# Shaping a minibinder against a Sphingobacterium core-binding domain protein

The target is a core-binding (CB) domain-containing protein from Sphingobacterium, and the sequence used here may be just one of its domains.

Target sequence: MVSSEKIKNDYLKLLQLIEKEAANETTIQAYLNYLNNYKDRFINEDNIQHGQELREFLKGANRFSDEFSFSNQNISQIRTLINSIYESLNNS

The site is a mostly helical surface where aromatic side chains sit among polar and charged ones. An 87-residue minibinder meets it with its third and fifth helices.

Starting binder: SMSVSELLELFKKKGAPAEEVAELLVAASSTREIIKGMLLIIEIFPDRPEEILDALERVTRERIKDPKDRDRIVEYIGFLKPSLANQ

Predicted complex (target, then binder):
């Protein structure tokens, strides 16, 4: 059973990791802003009900994430969080 | 020399047409920089990002001759445009 709260918490953690990375490169700050524009949709109690829209957004966000040189410390968790949120929305 | 971000801000300040903004990005940047620069377009031009992304697609199709690079840029534009239509 996928929960709305897990999706919310994972997205907030993703934002925290990207924020740490944004000091490394100006375009990572733009990526963070792009993710923040959708923040309210992911933290909303109804996020599962809008799963198709959120999955489409995450496909794009995932592809953009490949273009940045995230630190070795955070890159694995960033990829894991994006995938976890996508899988959670796909199975809801 | 000015960064792409600084050049885009200058073009915003002078009211540059969408085609001019797109030409700047394509002329000044590698394919990877164009892709990352799309995210800057949304930030710097929040009032008309779809107009500029449409111009970017047209300029990309006209000026980028390597089909791998062209198709990749167009693919990324395709990821962004639906997210803008819902705002």
């Amino acid at each position: 059973m996928v929960s709305s709260e897990k999706i919310k918490n994972d997205y907030l953690k993703l934002l925290q990791l990207i924020e740490k990375e944004a000091a490394n490169e100006t375009t990572i700050q733009a990526y963070l802003n792009y993710l923040n524009n959708y923040k309210d949709r992911f933290i909303n109690e109804d996020n599962i009900q809008h799963g198709q829209e959120l999955r489409e957004f995450l496909k794009g966000a995932n592809r953009f994430s490949d273009e940045f040189s995230f630190s070795n410390q955070n890159i694995s968790q960033i990829r894991t969080l994006i995938n976890s949120i996508y899988e959670s929305l796909n199975n809801s | 020399s000015m960064s792409v971000s600084e050049l885009l801000e200058l073009f915003k300040k002078k009211g540059a047409p969408a085609e001019e903004v797109a030409e700047l990005l394509v002329a000044a940047s590698s394919t990877r920089e164009i892709i990352k620069g799309m995210l800057l377009i949304i930030e710097i031009f929040p009032d008309r990002p779809e107009e500029i992304l449409d111009a970017l697609e047209r300029v990309t199709r006209e000026r980028i001759k390597d089909p791998k690079d062209r198709d990749r840029i167009v693919e990324y534009i395709g990821f962004l445009k639906p997210s803008l239509a819902n705002q």

On binder helix 3, L39 rests against target A30, Y31, Y34, F64 and F68, while I35 touches target F64 and E67. On helix 5, Y76, F79 and L80 together cover target Y34, G60, R63, F64 and E67. Salt bridges link binder R32 and R72 to target E67, and binder E75 to target R63.

All structures and effects here are computed rather than measured, with each outcome resting on how a structure prediction model scores the interface. Each mutant is made from the running best and compared with it.

## Both helices around target F64 and E67

The first mutant combines I35H and S83W and is predicted to bind more weakly than the start. Histidine at binder position 35 hydrogen bonds to target E67 but gives up isoleucine's contact with F64. On helix 5, S83 only grazes target Y34, Y38 and F57, whereas tryptophan leans on Y34 and N37. The salt bridges from binder R32 and K36 also disappear. Poorer nonpolar cover for F64 may contribute, though the two mutations cannot be separated.

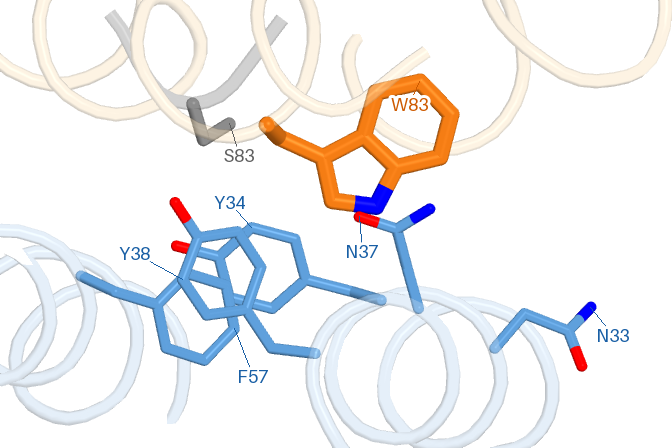
S83W beside target N33, Y34, N37, Y38 and F57, with the old side chain in gray, the new one in orange and target residues in blue. In every panel, a dashed line is a polar contact in that particular model; the text goes by what most predictions agree on, which may be fewer bonds.

R32F, L40H and E75A together are predicted to be strongly deleterious. Phenylalanine at binder position 32 still touches target E67 but cannot supply arginine's salt bridge or its hydrogen bond to the backbone. Binder H40 keeps target A30 and loses T27, and A75 gives up the salt bridge to target R63. Binder K36 also parts from target E25, so lost charge pairing is a plausible cause.

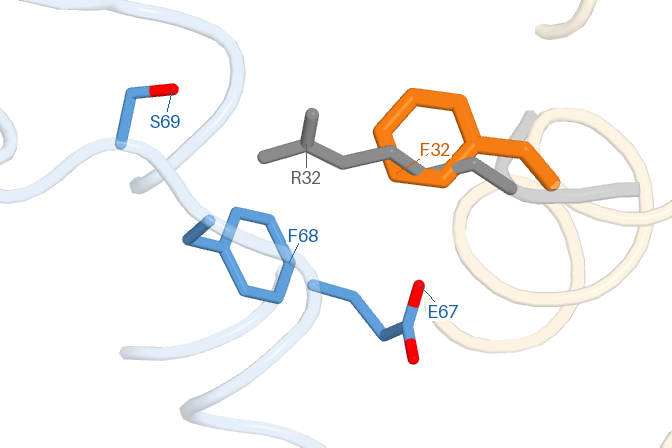
R32F with target E67, F68 and S69.

K36Q, alone on helix 3, is predicted to bind more tightly. The lysine pairs with target E25 and lies against T27, E67 and F68. Glutamine stays against F68 and hydrogen bonds to the backbone of E67. That bond may be worth more than the salt bridge it replaces, perhaps because a neutral amide is easier to remove from water than a charged amine. This mutant becomes the running best.

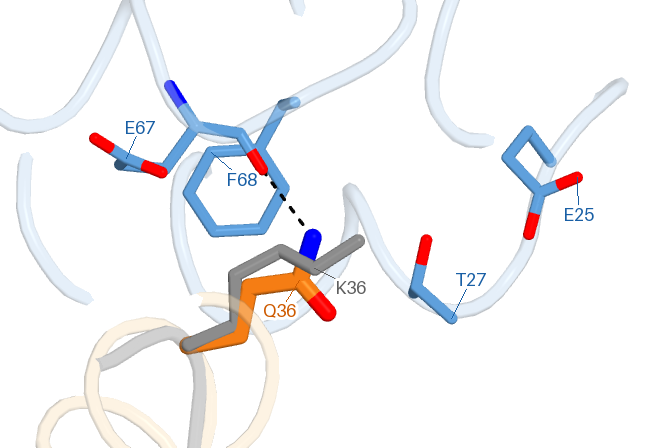
K36Q among target E25, T27, E67 and F68.

On that background, F79D is far inferior by the score. Both side chains at this helix 5 position touch target G60 and R63, and aspartate even adds a salt bridge to R63. Glycine leaves a helix backbone exposed, and a flat ring may cover it better than a small carboxylate does, at least in this design. The running best keeps F79.

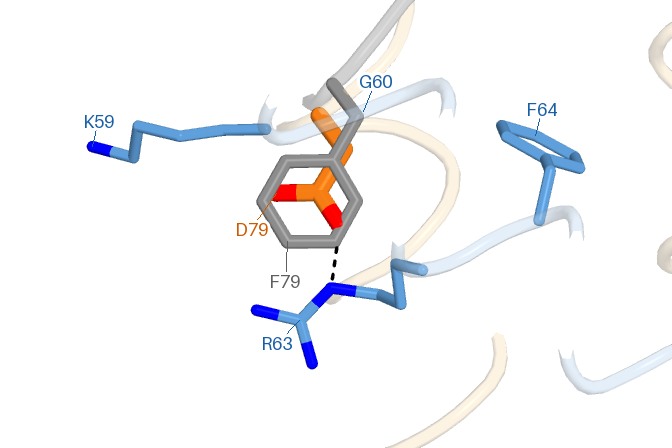
F79D facing target K59, G60, R63 and F64.

Pairing I35E with Y76I is predicted to weaken binding greatly. In the running best, both binder residues touch target F64 and E67, and Y76 hydrogen bonds to E67 and the backbone of R63. The mutant cannot be placed reliably on the target, so its contacts are unknown. A glutamate could repel target E67, and an isoleucine side chain cannot hydrogen bond, but these are only chemical guesses at the cause.

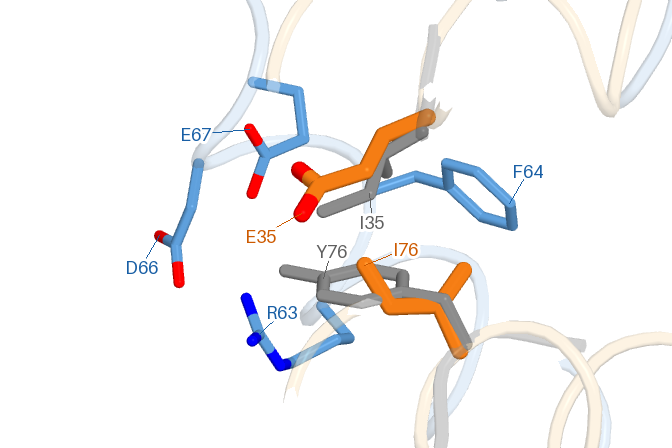
Y76I and I35E with target R63, F64, D66 and E67.

The combination of E43D and Y76H is predicted to be beneficial. On helix 3, the shorter D43 keeps the hydrogen bond to target N33 and now also nestles against it. Binder H76 preserves tyrosine's hydrogen bond to the target R63 backbone and its packing with R63 and F64, while letting go of E67. A smaller polar ring evidently can serve here, though either mutation could account for the gain. Both are carried forward.

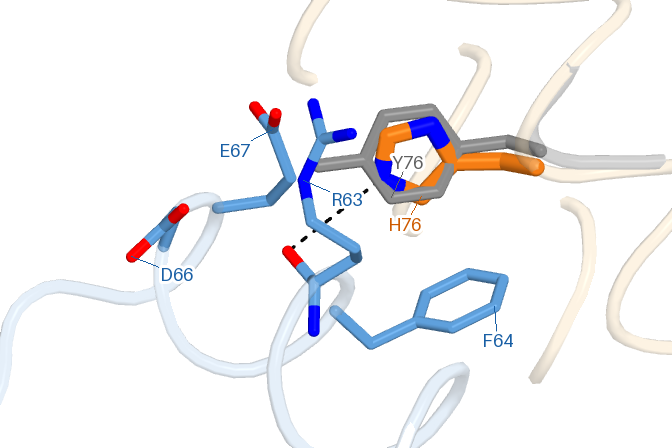
Y76H next to target R63, F64, D66 and E67.

## From the target's N33 and Y38 across to R63

With L24A, D43V and S83F, the binder is superior by the score. Position 24, on helix 2, makes no lasting target contact before or after. Binder V43 exchanges the hydrogen bond to target N33 for packing against both A30 and N33. Where binder S83 rests only on target Y38, phenylalanine reaches Y34, N37, Y38 and F57. Broader nonpolar contact is a reasonable explanation, although no single mutation can take the credit. All three enter the running best.

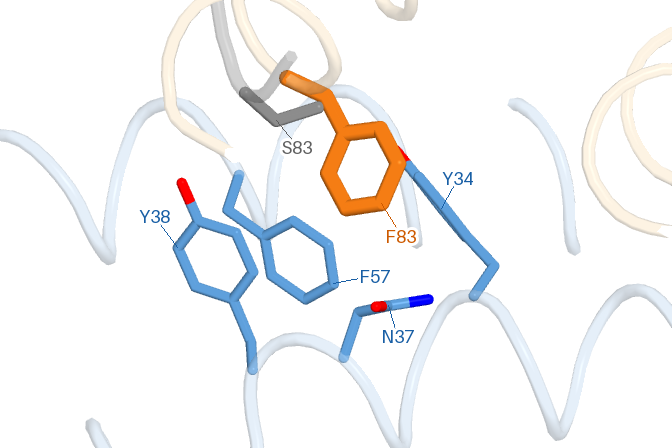
S83F among target Y34, N37, Y38 and F57.

A large loss of affinity is predicted for I35H with H76G. Binder H35 retains contact with target F64 and E67 and adds a hydrogen bond to R63. Glycine at 76, however, hardly reaches R63 or F64, and the ring's hydrogen bond to the target backbone is gone. Farther along, binder F83 slips off target Y34 and N37. Removing the ring probably leaves a gap, and glycine may also loosen helix 5, but H35 could share the blame.

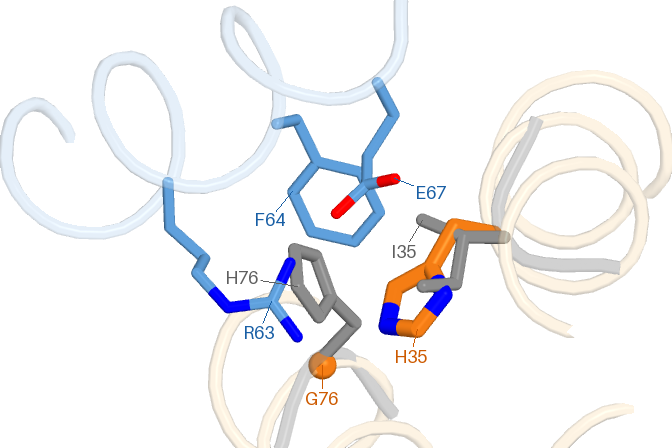
I35H and H76G with target R63, F64 and E67.

## The binder's scaffold and polar rim

A24K is predicted to be neutral. Neither alanine nor lysine at this helix 2 position holds a contact with the target, which probably explains why added length and charge matter so little. The running best retains A24.

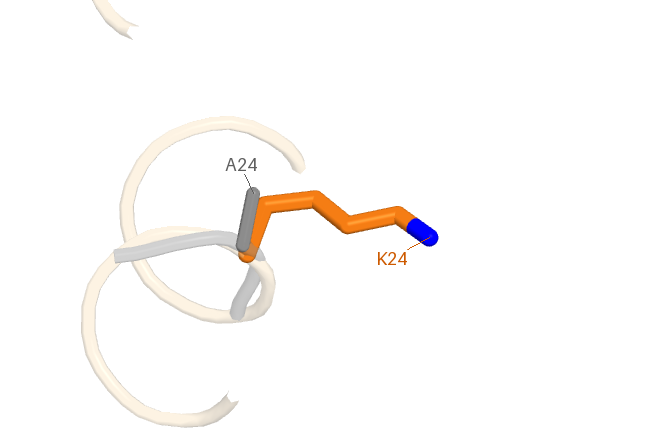
A24K, with no target residue near enough to draw.

R32Q and E75D together leave the score about where it is. Like arginine, binder Q32 lies against target E67 and hydrogen bonds to its backbone, though a hydrogen bond to S69 is lost. The shorter D75 no longer pairs with target R63. Elsewhere, binder F83 loses target Y34 and N37, while binder N86 gains hydrogen bonds to target Y38 and R41. The salt bridge from position 75 seems dispensable here, or else is compensated. Neither mutation is kept.

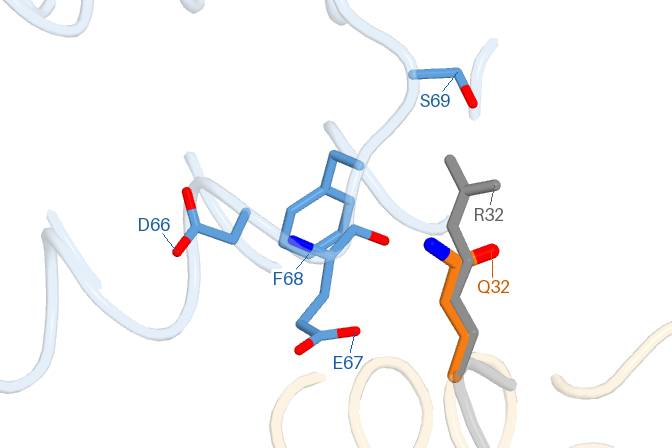
R32Q beside target D66, E67, F68 and S69.

Predicted binding is essentially unchanged by E9Q with A16E. Binder position 9 lies on helix 1 and position 16 in a loop, and neither engages the target in either form. Moving a negative charge between these sites appears to matter little, and the running best stands.

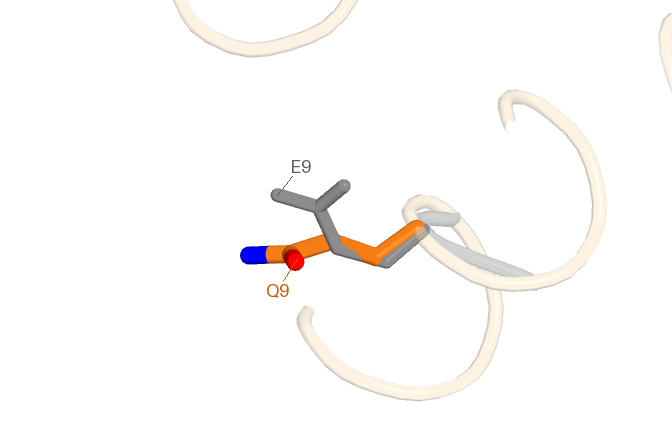
E9Q, with no target residue close enough to show.

## Helix 5 and the edges of the site

The mutant carrying F79D and F83I is about level with the running best by the score. Binder F79 lies across target K59, G60 and R63, whereas aspartate touches G60 and forms a salt bridge with R63. Binder I83 meets the same target Y34, N37, Y38 and F57 as phenylalanine, suggesting that this patch does not require a ring.

F79D alone is predicted to be very costly in the earlier design, so its effect seems to depend on context. Either I83 or the mutations adopted in between may cushion it, and the contacts do not settle which. Both phenylalanines stay.

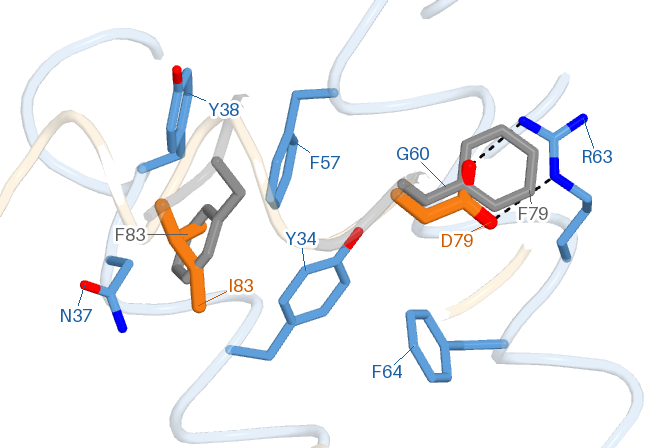
F83I and F79D with target Y34, N37, Y38, F57, G60, R63 and F64.

S5G, on helix 1, has no appreciable predicted effect. The serine only brushes target T26, and glycine makes no lasting contact. So marginal a touch probably contributes little, and the mutation is not adopted.

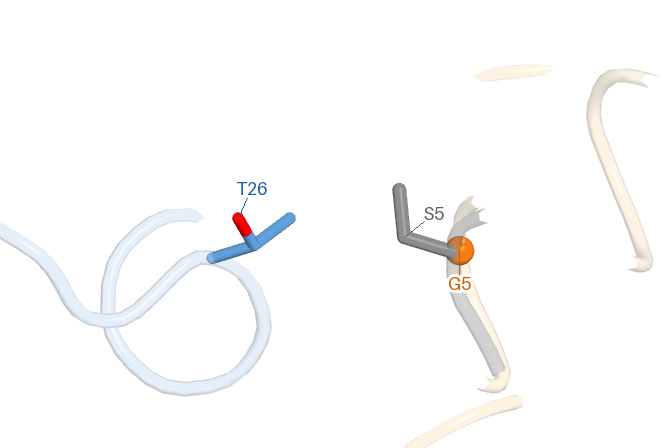
S5G near target T26.

At the end of helix 5, N86S is predicted to be neutral. The hydrogen bond to target R41 comes from the binder's backbone and survives the change of side chain. Serine adds a hydrogen bond to target Y38, but at the edge of an interface such a bond may merely replace one to water. N86 remains.

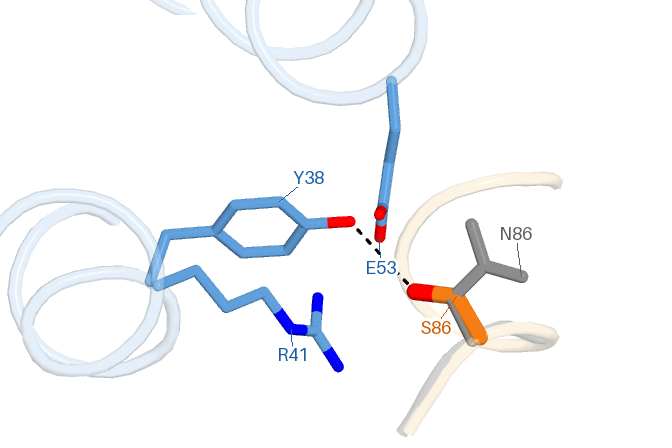
N86S with target Y38, R41 and E53.

## Side-chain shape across the two helices

V43M, R72K and F83S give a binder predicted to bind about as tightly as the running best. Binder M43 touches target A30 and N33 as valine does, and K72 preserves the salt bridge to target E67. Binder S83 keeps target Y38 and F57 but loses Y34 and N37. Meanwhile, binder N86 gains hydrogen bonds to target Y38 and E53, and binder H76 loses its bond to the R63 backbone. These shifts may offset one another, and they caution against treating F83 as essential. The mutant is set aside.

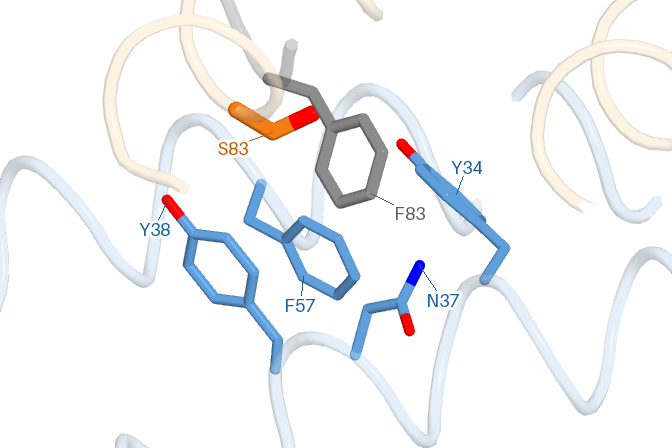
F83S among target Y34, N37, Y38 and F57.

Combining I35L, L39V and F83Y is predicted to be highly deleterious. Binder L35 keeps target E67 but loses F64, and the shorter V39 keeps target A30, Y31 and F64 but no longer reaches Y34 or F68. Binder Y83 retains phenylalanine's contacts and adds a hydrogen bond to target N37, while binder H76 loses its bond to the target backbone. Looser packing between helix 3 and the target's aromatic residues is the likeliest cause, although no mutation is tested alone.

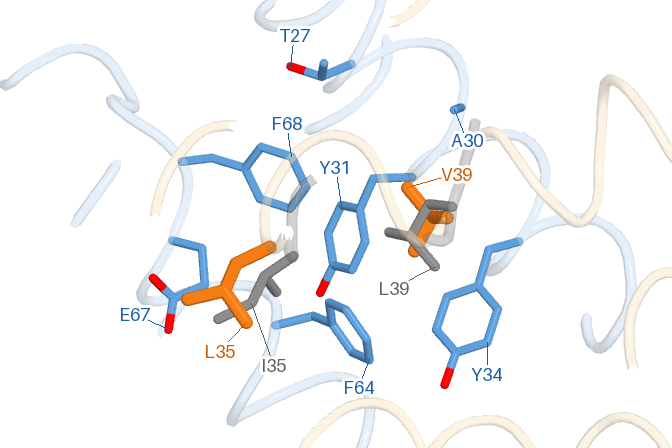
L39V and I35L with target T27, A30, Y31, Y34, F64, E67 and F68.

## The interface as a whole

The best design overall is the one produced by L24A, D43V and S83F, and it is far superior to the start by the score. Relative to the starting sequence, it carries L24A, K36Q, E43V, Y76H and S83F, and its interface is modelled with confidence.

Final binder: SMSVSELLELFKKKGAPAEEVAEALVAASSTREIIQGMLLIIVIFPDRPEEILDALERVTRERIKDPKDRDRIVEHIGFLKPFLANQ

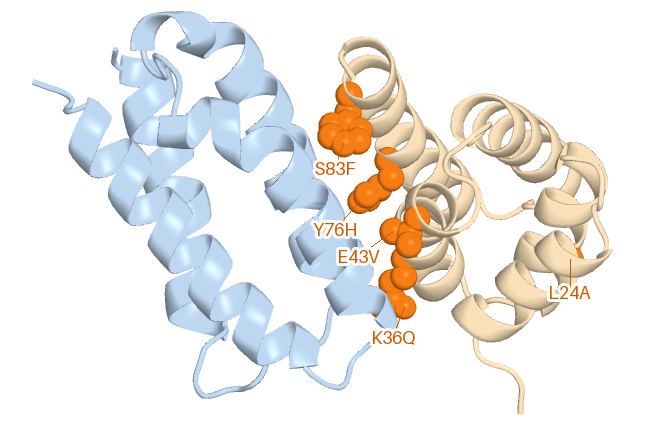
The whole final complex, with the target in pale blue, the binder in pale orange and side chains that differ from the start as orange spheres.

The predictions favor a nonpolar center around target F64, supplied by binder I35, M38, L39 and L80. Isoleucine at 35 and leucine at 39 are worth preserving, since every mutant that changes either is inferior, though always alongside other mutations. Next to them, position 76 appears to want a ring that can hydrogen bond to the target R63 backbone, such as histidine or tyrosine. At 36, glutamine reaching the target E67 backbone is favored over lysine, the only gain traced to a single mutation.

The edges look more forgiving. The best design places binder V43 against target A30 and N33 and binder F83 on the patch around target Y38, yet methionine at 43 and isoleucine or serine at 83 all occur in neutral mutants. Phenylalanine is the safer choice at 79, where aspartate is tolerated in only one of the two settings tried. Near target E67, the predictions are consistent with a hydrogen bond donor at binder position 32 and a positive charge at 72.

They argue against removing several polar rim contacts at once, losing the ring at 76, or giving up close nonpolar packing at the center, even when a new hydrogen bond forms in return.